Designing a minibinder against a thiol peroxidase

A phenylalanine on a surface helix was the landmark of this site on the thiol peroxidase from Gemella. A 72-residue minibinder laid two helices across the ring and the surface around it. All structures and binding effects here were predictions, made by evaluating computed interfaces, and none was measured.

Target sequence: MNKNITFKGTPVTVQYKGIDVNSVCPNFRAVKSDMTDFDLENYKGKVLVINSFPSIDTGICAMQTVRFNKEMANYKDLVAITVSKDLPFALGRFCANNGIENAVTVSDYKYRDFENNLGGLINELALLARQVIIVDKSGVVRYVELVEEVGSEPNYEEALKVIKSLL

Starting binder: SPPPDSPEGRRQAAVQARKERLYGIAEREYDAARARVDAEVAGTPSEEEQLKLYTRLEQRFARILEAILRIQ

Co-folded model of the target and the binder:
Amino acid sequence: MNKNITFKGTPVTVQYKGIDVNSVCPNFRAVKSDMTDFDLENYKGKVLVINSFPSIDTGICAMQTVRFNKEMANYKDLVAITVSKDLPFALGRFCANNGIENAVTVSDYKYRDFENNLGGLINELALLARQVIIVDKSGVVRYVELVEEVGSEPNYEEALKVIKSLL
Amino acid sequence: SPPPDSPEGRRQAAVQARKERLYGIAEREYDAARARVDAEVAGTPSEEEQLKLYTRLEQRFARILEAILRIQ
Repeated sequence: MNKNITFKGTPVTVQYKGIDVNSVCPNFRAVKSDMTDFDLENYKGKVLVINSFPSIDTGICAMQTVRFNKEMANYKDLVAITVSKDLPFALGRFCANNGIENAVTVSDYKYRDFENNLGGLINELALLARQVIIVDKSGVVRYVELVEEVGSEPNYEEALKVIKSLL
Repeated sequence: SPPPDSPEGRRQAAVQARKERLYGIAEREYDAARARVDAEVAGTPSEEEQLKLYTRLEQRFARILEAILRIQ
């Protein structure tokens, strides 16, 4: 199943895997910048803020991560997870200055669990769309945003309202 | 998984150690290749062309990482 969004105004298609408010969040594995495995299962019981984006090489992707990580310093039972198709080698260049212990940046290059289980693959680019998915402590999705223009920022204000309501 | 002191456990550890050395080499080669791509991107005004350059780099090294992963 596909959804339509734009990349710089040009139509592109995004794979949809049924992630909606009130869905149970599927598990996914990914790879951290140090080449070790990430498994979402290890974060059960926390509020999860799952961000996806096309590439860390764009300024908007960096701003998305910095904005949510800034707010994370205030909430200890919350984990921010940033997912892209970037190789772990590229993630190391990006993650070095975050300094926030409850934030992790991971690659979907190896297992492809994120695209297969949670969706968001832009078919034409083979990159992940810009998304914000917020999961409560019980593992239930409470917020989903698929940003309709890849180059645009997500709705940080609305996402933060939802995050605060879950803590 | 086999005990670490068993013959199969020692074999698996040796394979993993070789993979880790090869990942280290690949990372250094990636960094060098990335620096050259960054320089080319700096002279390329088109965002679409910039993304193509980074995607080629990433795809090349994804194939290298997959090859390392498959080592027995």

The binder's first helix covered that landmark, target Phe89, while its second ran from target Lys8 past Leu87 to Lys110. Each variant carried replacements in the binder and was compared with the running best, initially the starting design.

With Asp38 to Met and Phe61 to Tyr, predicted binding weakened. Binder Asp38 had formed a salt bridge with target Arg93, which methionine cannot do, while Phe61 had only grazed target Leu87 and Phe89. The variant could not be placed reliably, and neither replacement could be blamed alone.

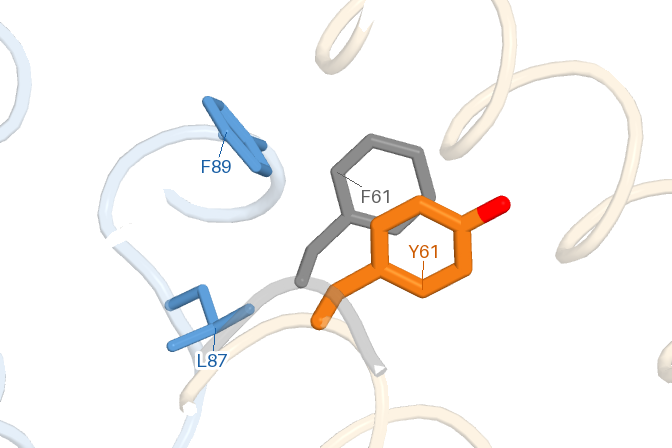
Phe61 to Tyr near target Leu87 and Phe89, with the old side chain gray, the new one orange and target residues blue. Throughout, dashed lines are the polar contacts of just the one model drawn; the text goes by what most predictions agree on, which may be fewer bonds.

For Tyr30 to Leu, the predicted change in binding was a large decrease. From the first helix, the tyrosine had rested against target Phe89 and Ala90. No dependable pose emerged, but leucine probably lacked the reach and flat face that suit an aromatic neighbor.

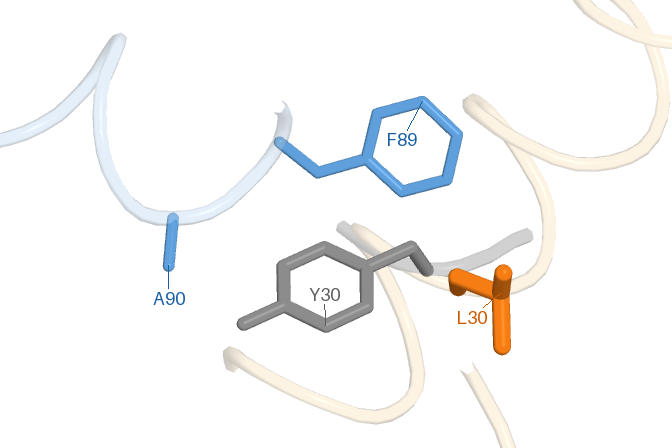
Tyr30 to Leu, laid onto the earlier design's pose, with target Phe89 and Ala90.

Per the model, binding after Glu47 to Asp moved downward. This second-helix glutamate had lain along target Lys8 and paired with its charge. Aspartate keeps the charge but is one carbon shorter, suggesting that reach mattered, although the new contacts were uncertain.

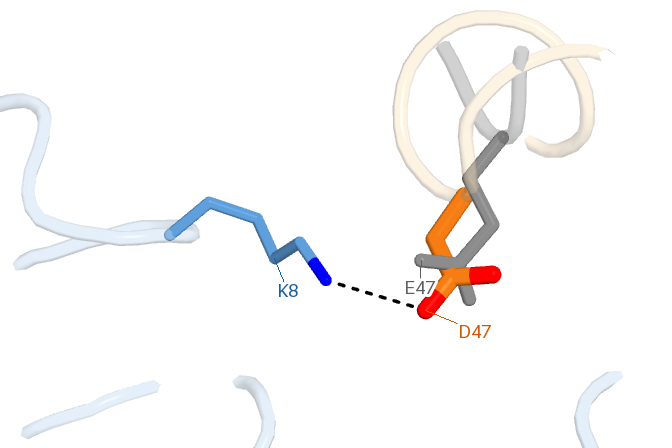
Glu47 to Asp beside target Lys8.

Glu27 to Ile with Leu65 to Ile left predicted binding greatly weakened. Both original side chains had touched target Phe89, and the leucine also met target Leu87 and Tyr109. Isoleucine branches close to the backbone and may have fitted poorly at either position, but there was no trustworthy pose to check.

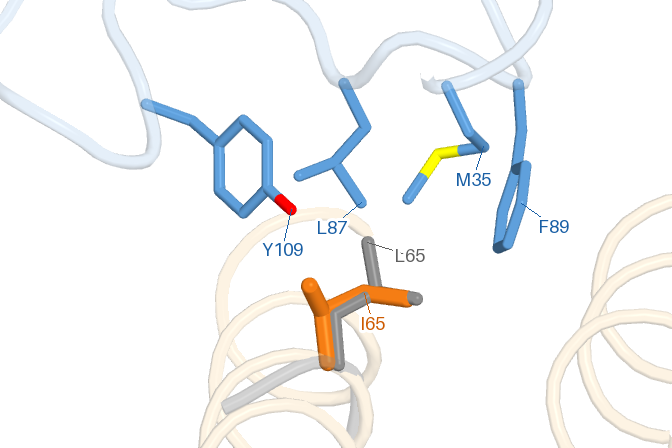
Leu65 to Ile, laid onto the earlier design's pose, with target Met35, Leu87, Phe89 and Tyr109.

The computed effect of Arg34 to Lys was a decrease in binding. This first-helix arginine had bridged to target Asp57 while sitting near the like charge of target Arg93. Lysine is also positive, and with the variant's placement unresolved, the contacts did not explain the loss.

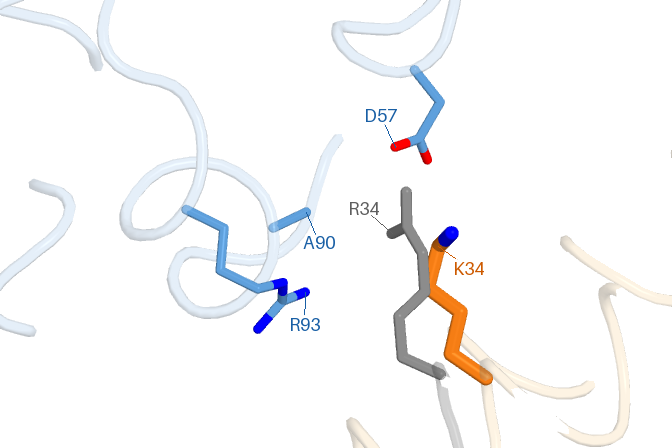
Arg34 to Lys near target Asp57, Ala90 and Arg93.

After Tyr54 to His and Phe61 to Val, modelled binding fell sharply. Binder Tyr54 had leaned on target Asp57, and Phe61 had lightly touched the target's Leu87 and Phe89. Shrinking both second-helix residues may have left the interface underfilled, though no firm structure showed this.

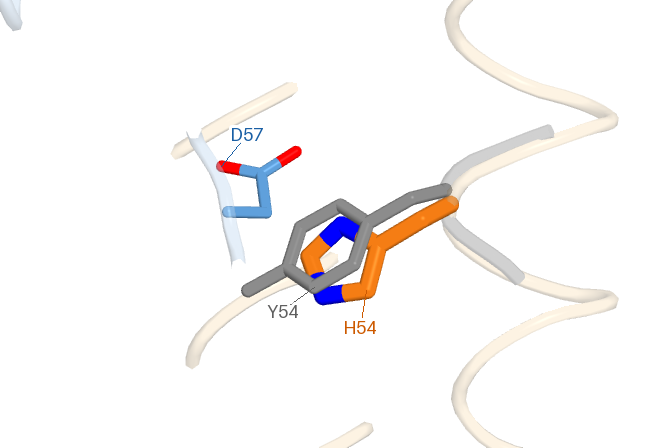
Tyr54 to His, laid onto the earlier design's pose, with target Asp57.

With Arg34 to Phe and Leu65 to Ser, binding was predicted to weaken. One replacement removed the charge facing target Asp57, and the other put a small polar group where leucine had met target Leu87, Phe89 and Tyr109. Either could have been costly, and the new arrangement was unclear.

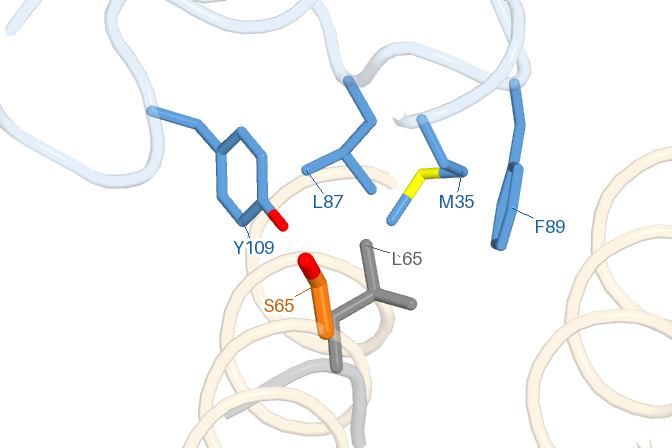
Leu65 to Ser, laid onto the earlier design's pose, with target Met35, Leu87, Phe89 and Tyr109.

For Glu58 to Phe, the expected change in binding was a decrease. The glutamate, midway along the second helix, had sat near the negative target Asp86, but it also touched target Leu87 and hydrogen-bonded to its backbone. The pose was uncertain, but losing that bond may have outweighed any relief from repulsion.

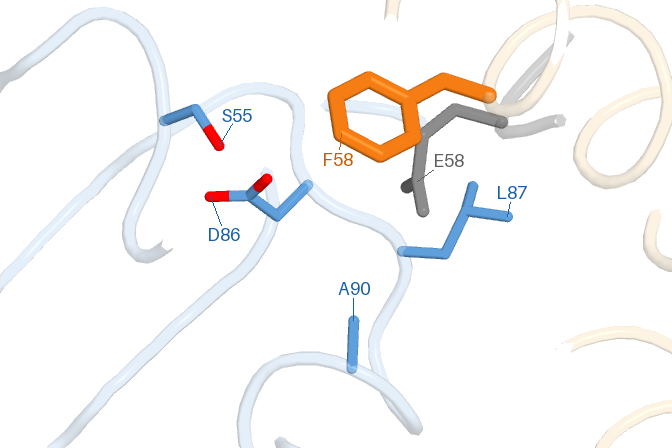
Glu58 to Phe near target Ser55, Asp86, Leu87 and Ala90.

In the model, Pro2 to Arg with Tyr54 to Arg moved binding downward. Binder Pro2 lay in a loop without lasting target contact, so the loss of the tyrosine ring against target Asp57 seemed the likelier cause. The replacements were not separated, however, and the variant found no convincing placement.

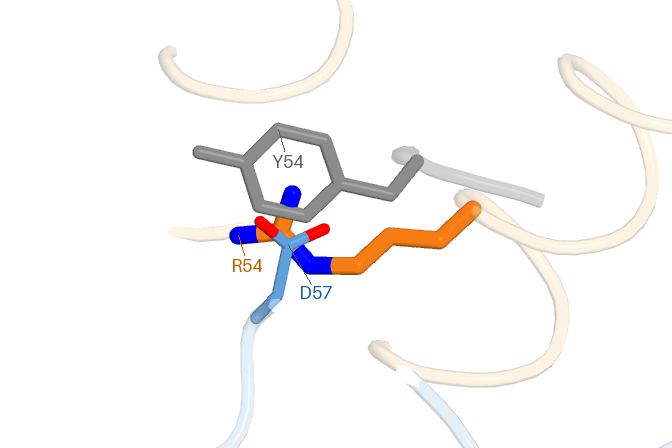
Tyr54 to Arg beside target Asp57.

Glu58 to Ile weakened predicted binding relative to the running best. Like phenylalanine, isoleucine offers no side-chain hydrogen bond to the backbone of target Leu87. Its contacts could not be established, but both results suggested that this position preferred a polar group.

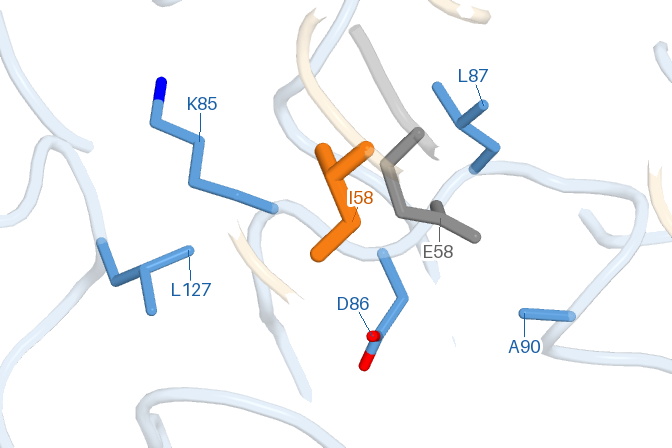
Glu58 to Ile near target Lys85, Asp86 and Leu87.

For Glu66 to Leu, the predicted change in binding was a large increase. The glutamate had made no consistent contact from the second helix, whereas leucine settled against target Tyr109. Binder Tyr30 also gained contact with target Leu87. A nonpolar side chain on the tyrosine ring plausibly extended the hydrophobic interface, and this variant became the running best.

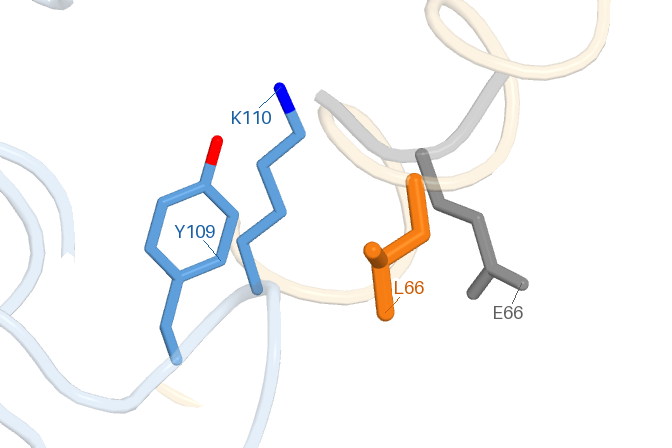
Glu66 to Leu beside target Tyr109 and Lys110.

Per the model, binding after Leu69 to Asp moved upward. Near the end of the second helix, leucine had simply rested against target Lys110. Aspartate kept that contact and added a salt bridge, the likely source of the gain. Elsewhere, binder Leu51 reached target Thr58, and binder Asp38 lost its bridge to target Arg93. The replacement was carried forward alongside Leu66.

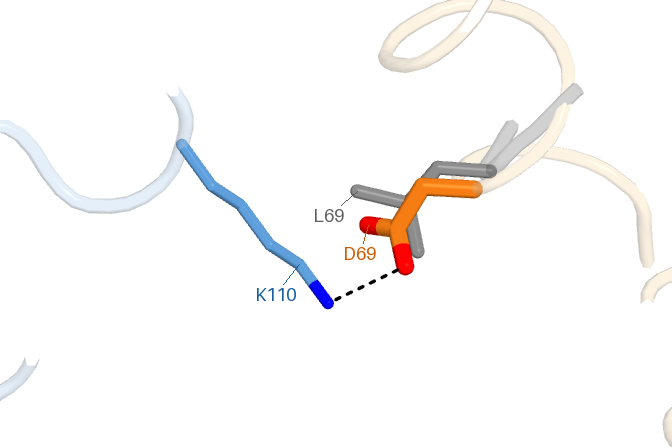
Leu69 to Asp beside target Lys110.

With Glu48 to Phe and Glu58 to Arg, predicted binding improved. Binder Glu48 had only brushed target Phe7, but phenylalanine nestled among target Phe7, Val12, Glu124 and Leu125, a largely nonpolar patch. Arginine gave up the backbone hydrogen bond, removed the like charge near target Asp86, and lay against target Lys85 and Leu87. Binder Glu27 also gained a bridge to target Arg93, while binder Ala26 lost touch with target Phe89. Better burial, better charge matching or both could have helped, and both replacements entered the running best.

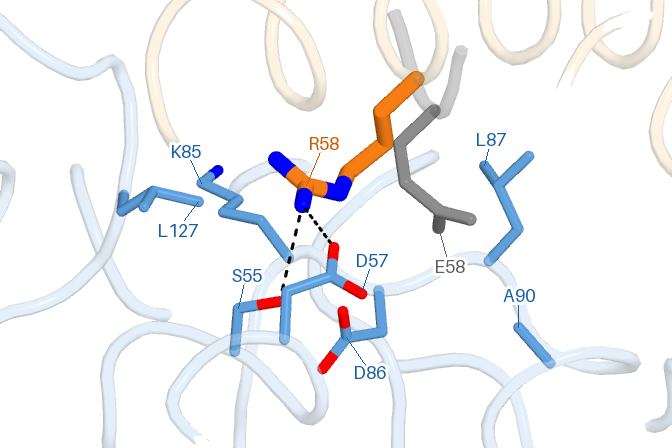
Glu58 to Arg near target Asp57, Lys85, Asp86 and Leu87.

For Glu47 to Lys, the computed change in binding was essentially none. Lysine lost the salt bridge to target Lys8 but still lay against target Phe7 and Lys8. Together with the earlier aspartate result, this suggested that length mattered more than charge here. The running best kept Glu47.

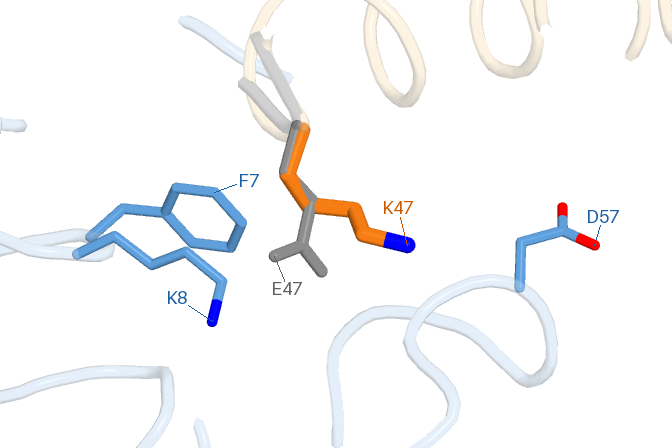
Glu47 to Lys with target Phe7, Lys8 and Asp57.

After Thr55 to Ser and Leu65 to Val, modelled binding moved neither clearly up nor down. Serine preserved the threonine's hydrogen bond to the backbone of target Leu125 and touched target Leu127. Valine held target Phe89 and Tyr109 but lost Leu87. Gains elsewhere, including a hydrogen bond from binder Asp69 to target Tyr109, may have offset lost packing. Neither replacement was kept.

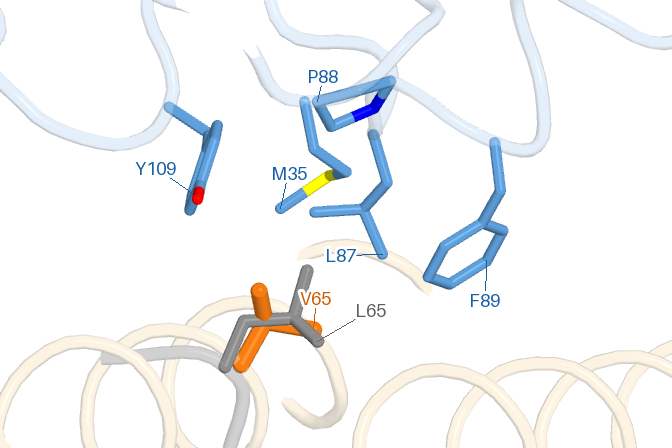
Leu65 to Val near target Leu87, Pro88, Phe89 and Tyr109.

Arg34 to Lys with Gln59 to Ile left predicted binding about unchanged. Lysine maintained the bridge to target Asp57, and isoleucine, like glutamine, only skimmed target Ala126. The same lysine had been unfavorable in the starting design, so perhaps the enlarged interface now tolerated it, though a contribution from isoleucine could not be excluded. Neither was carried forward.

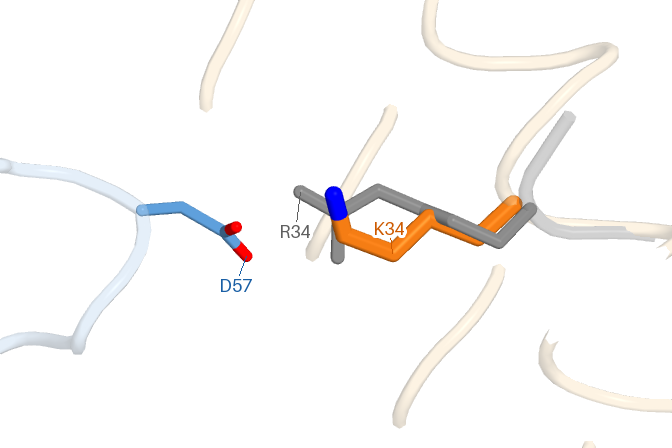
Arg34 to Lys beside target Asp57.

The best design overall combined Glu48 to Phe, Glu58 to Arg, Glu66 to Leu and Leu69 to Asp. Its interface was modelled with confidence, and it was predicted to bind far better than the start.

Final binder: SPPPDSPEGRRQAAVQARKERLYGIAEREYDAARARVDAEVAGTPSEFEQLKLYTRLRQRFARILLAIDRIQ

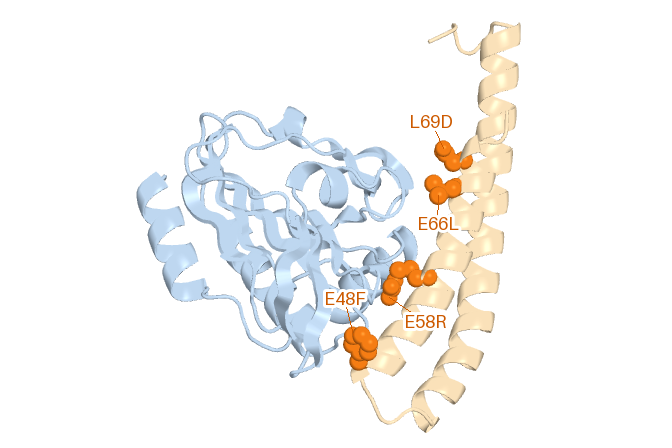
The whole final complex, with the target pale blue, the binder pale orange and the side chains that differ from the start as orange spheres.

For this target, the predictions favored a binder with a hydrophobic center: an aromatic ring at position 30 against target Leu87 and Phe89, and nonpolar side chains at 65 and 66 against target Tyr109. Around it, they favored an acid at binder position 69 for target Lys110, a positive charge at 34 for target Asp57, and a long side chain at 47 along target Lys8. Binder Phe48 and Arg58 were favored as a pair, and support for keeping Tyr54 likewise came only from paired replacements.

The predictions argued against trading the binder's ring at 30 for leucine, shortening 47, or making 58 purely nonpolar. Added hydrophobic bulk appeared useful where it met a nonpolar target surface without displacing a polar interaction.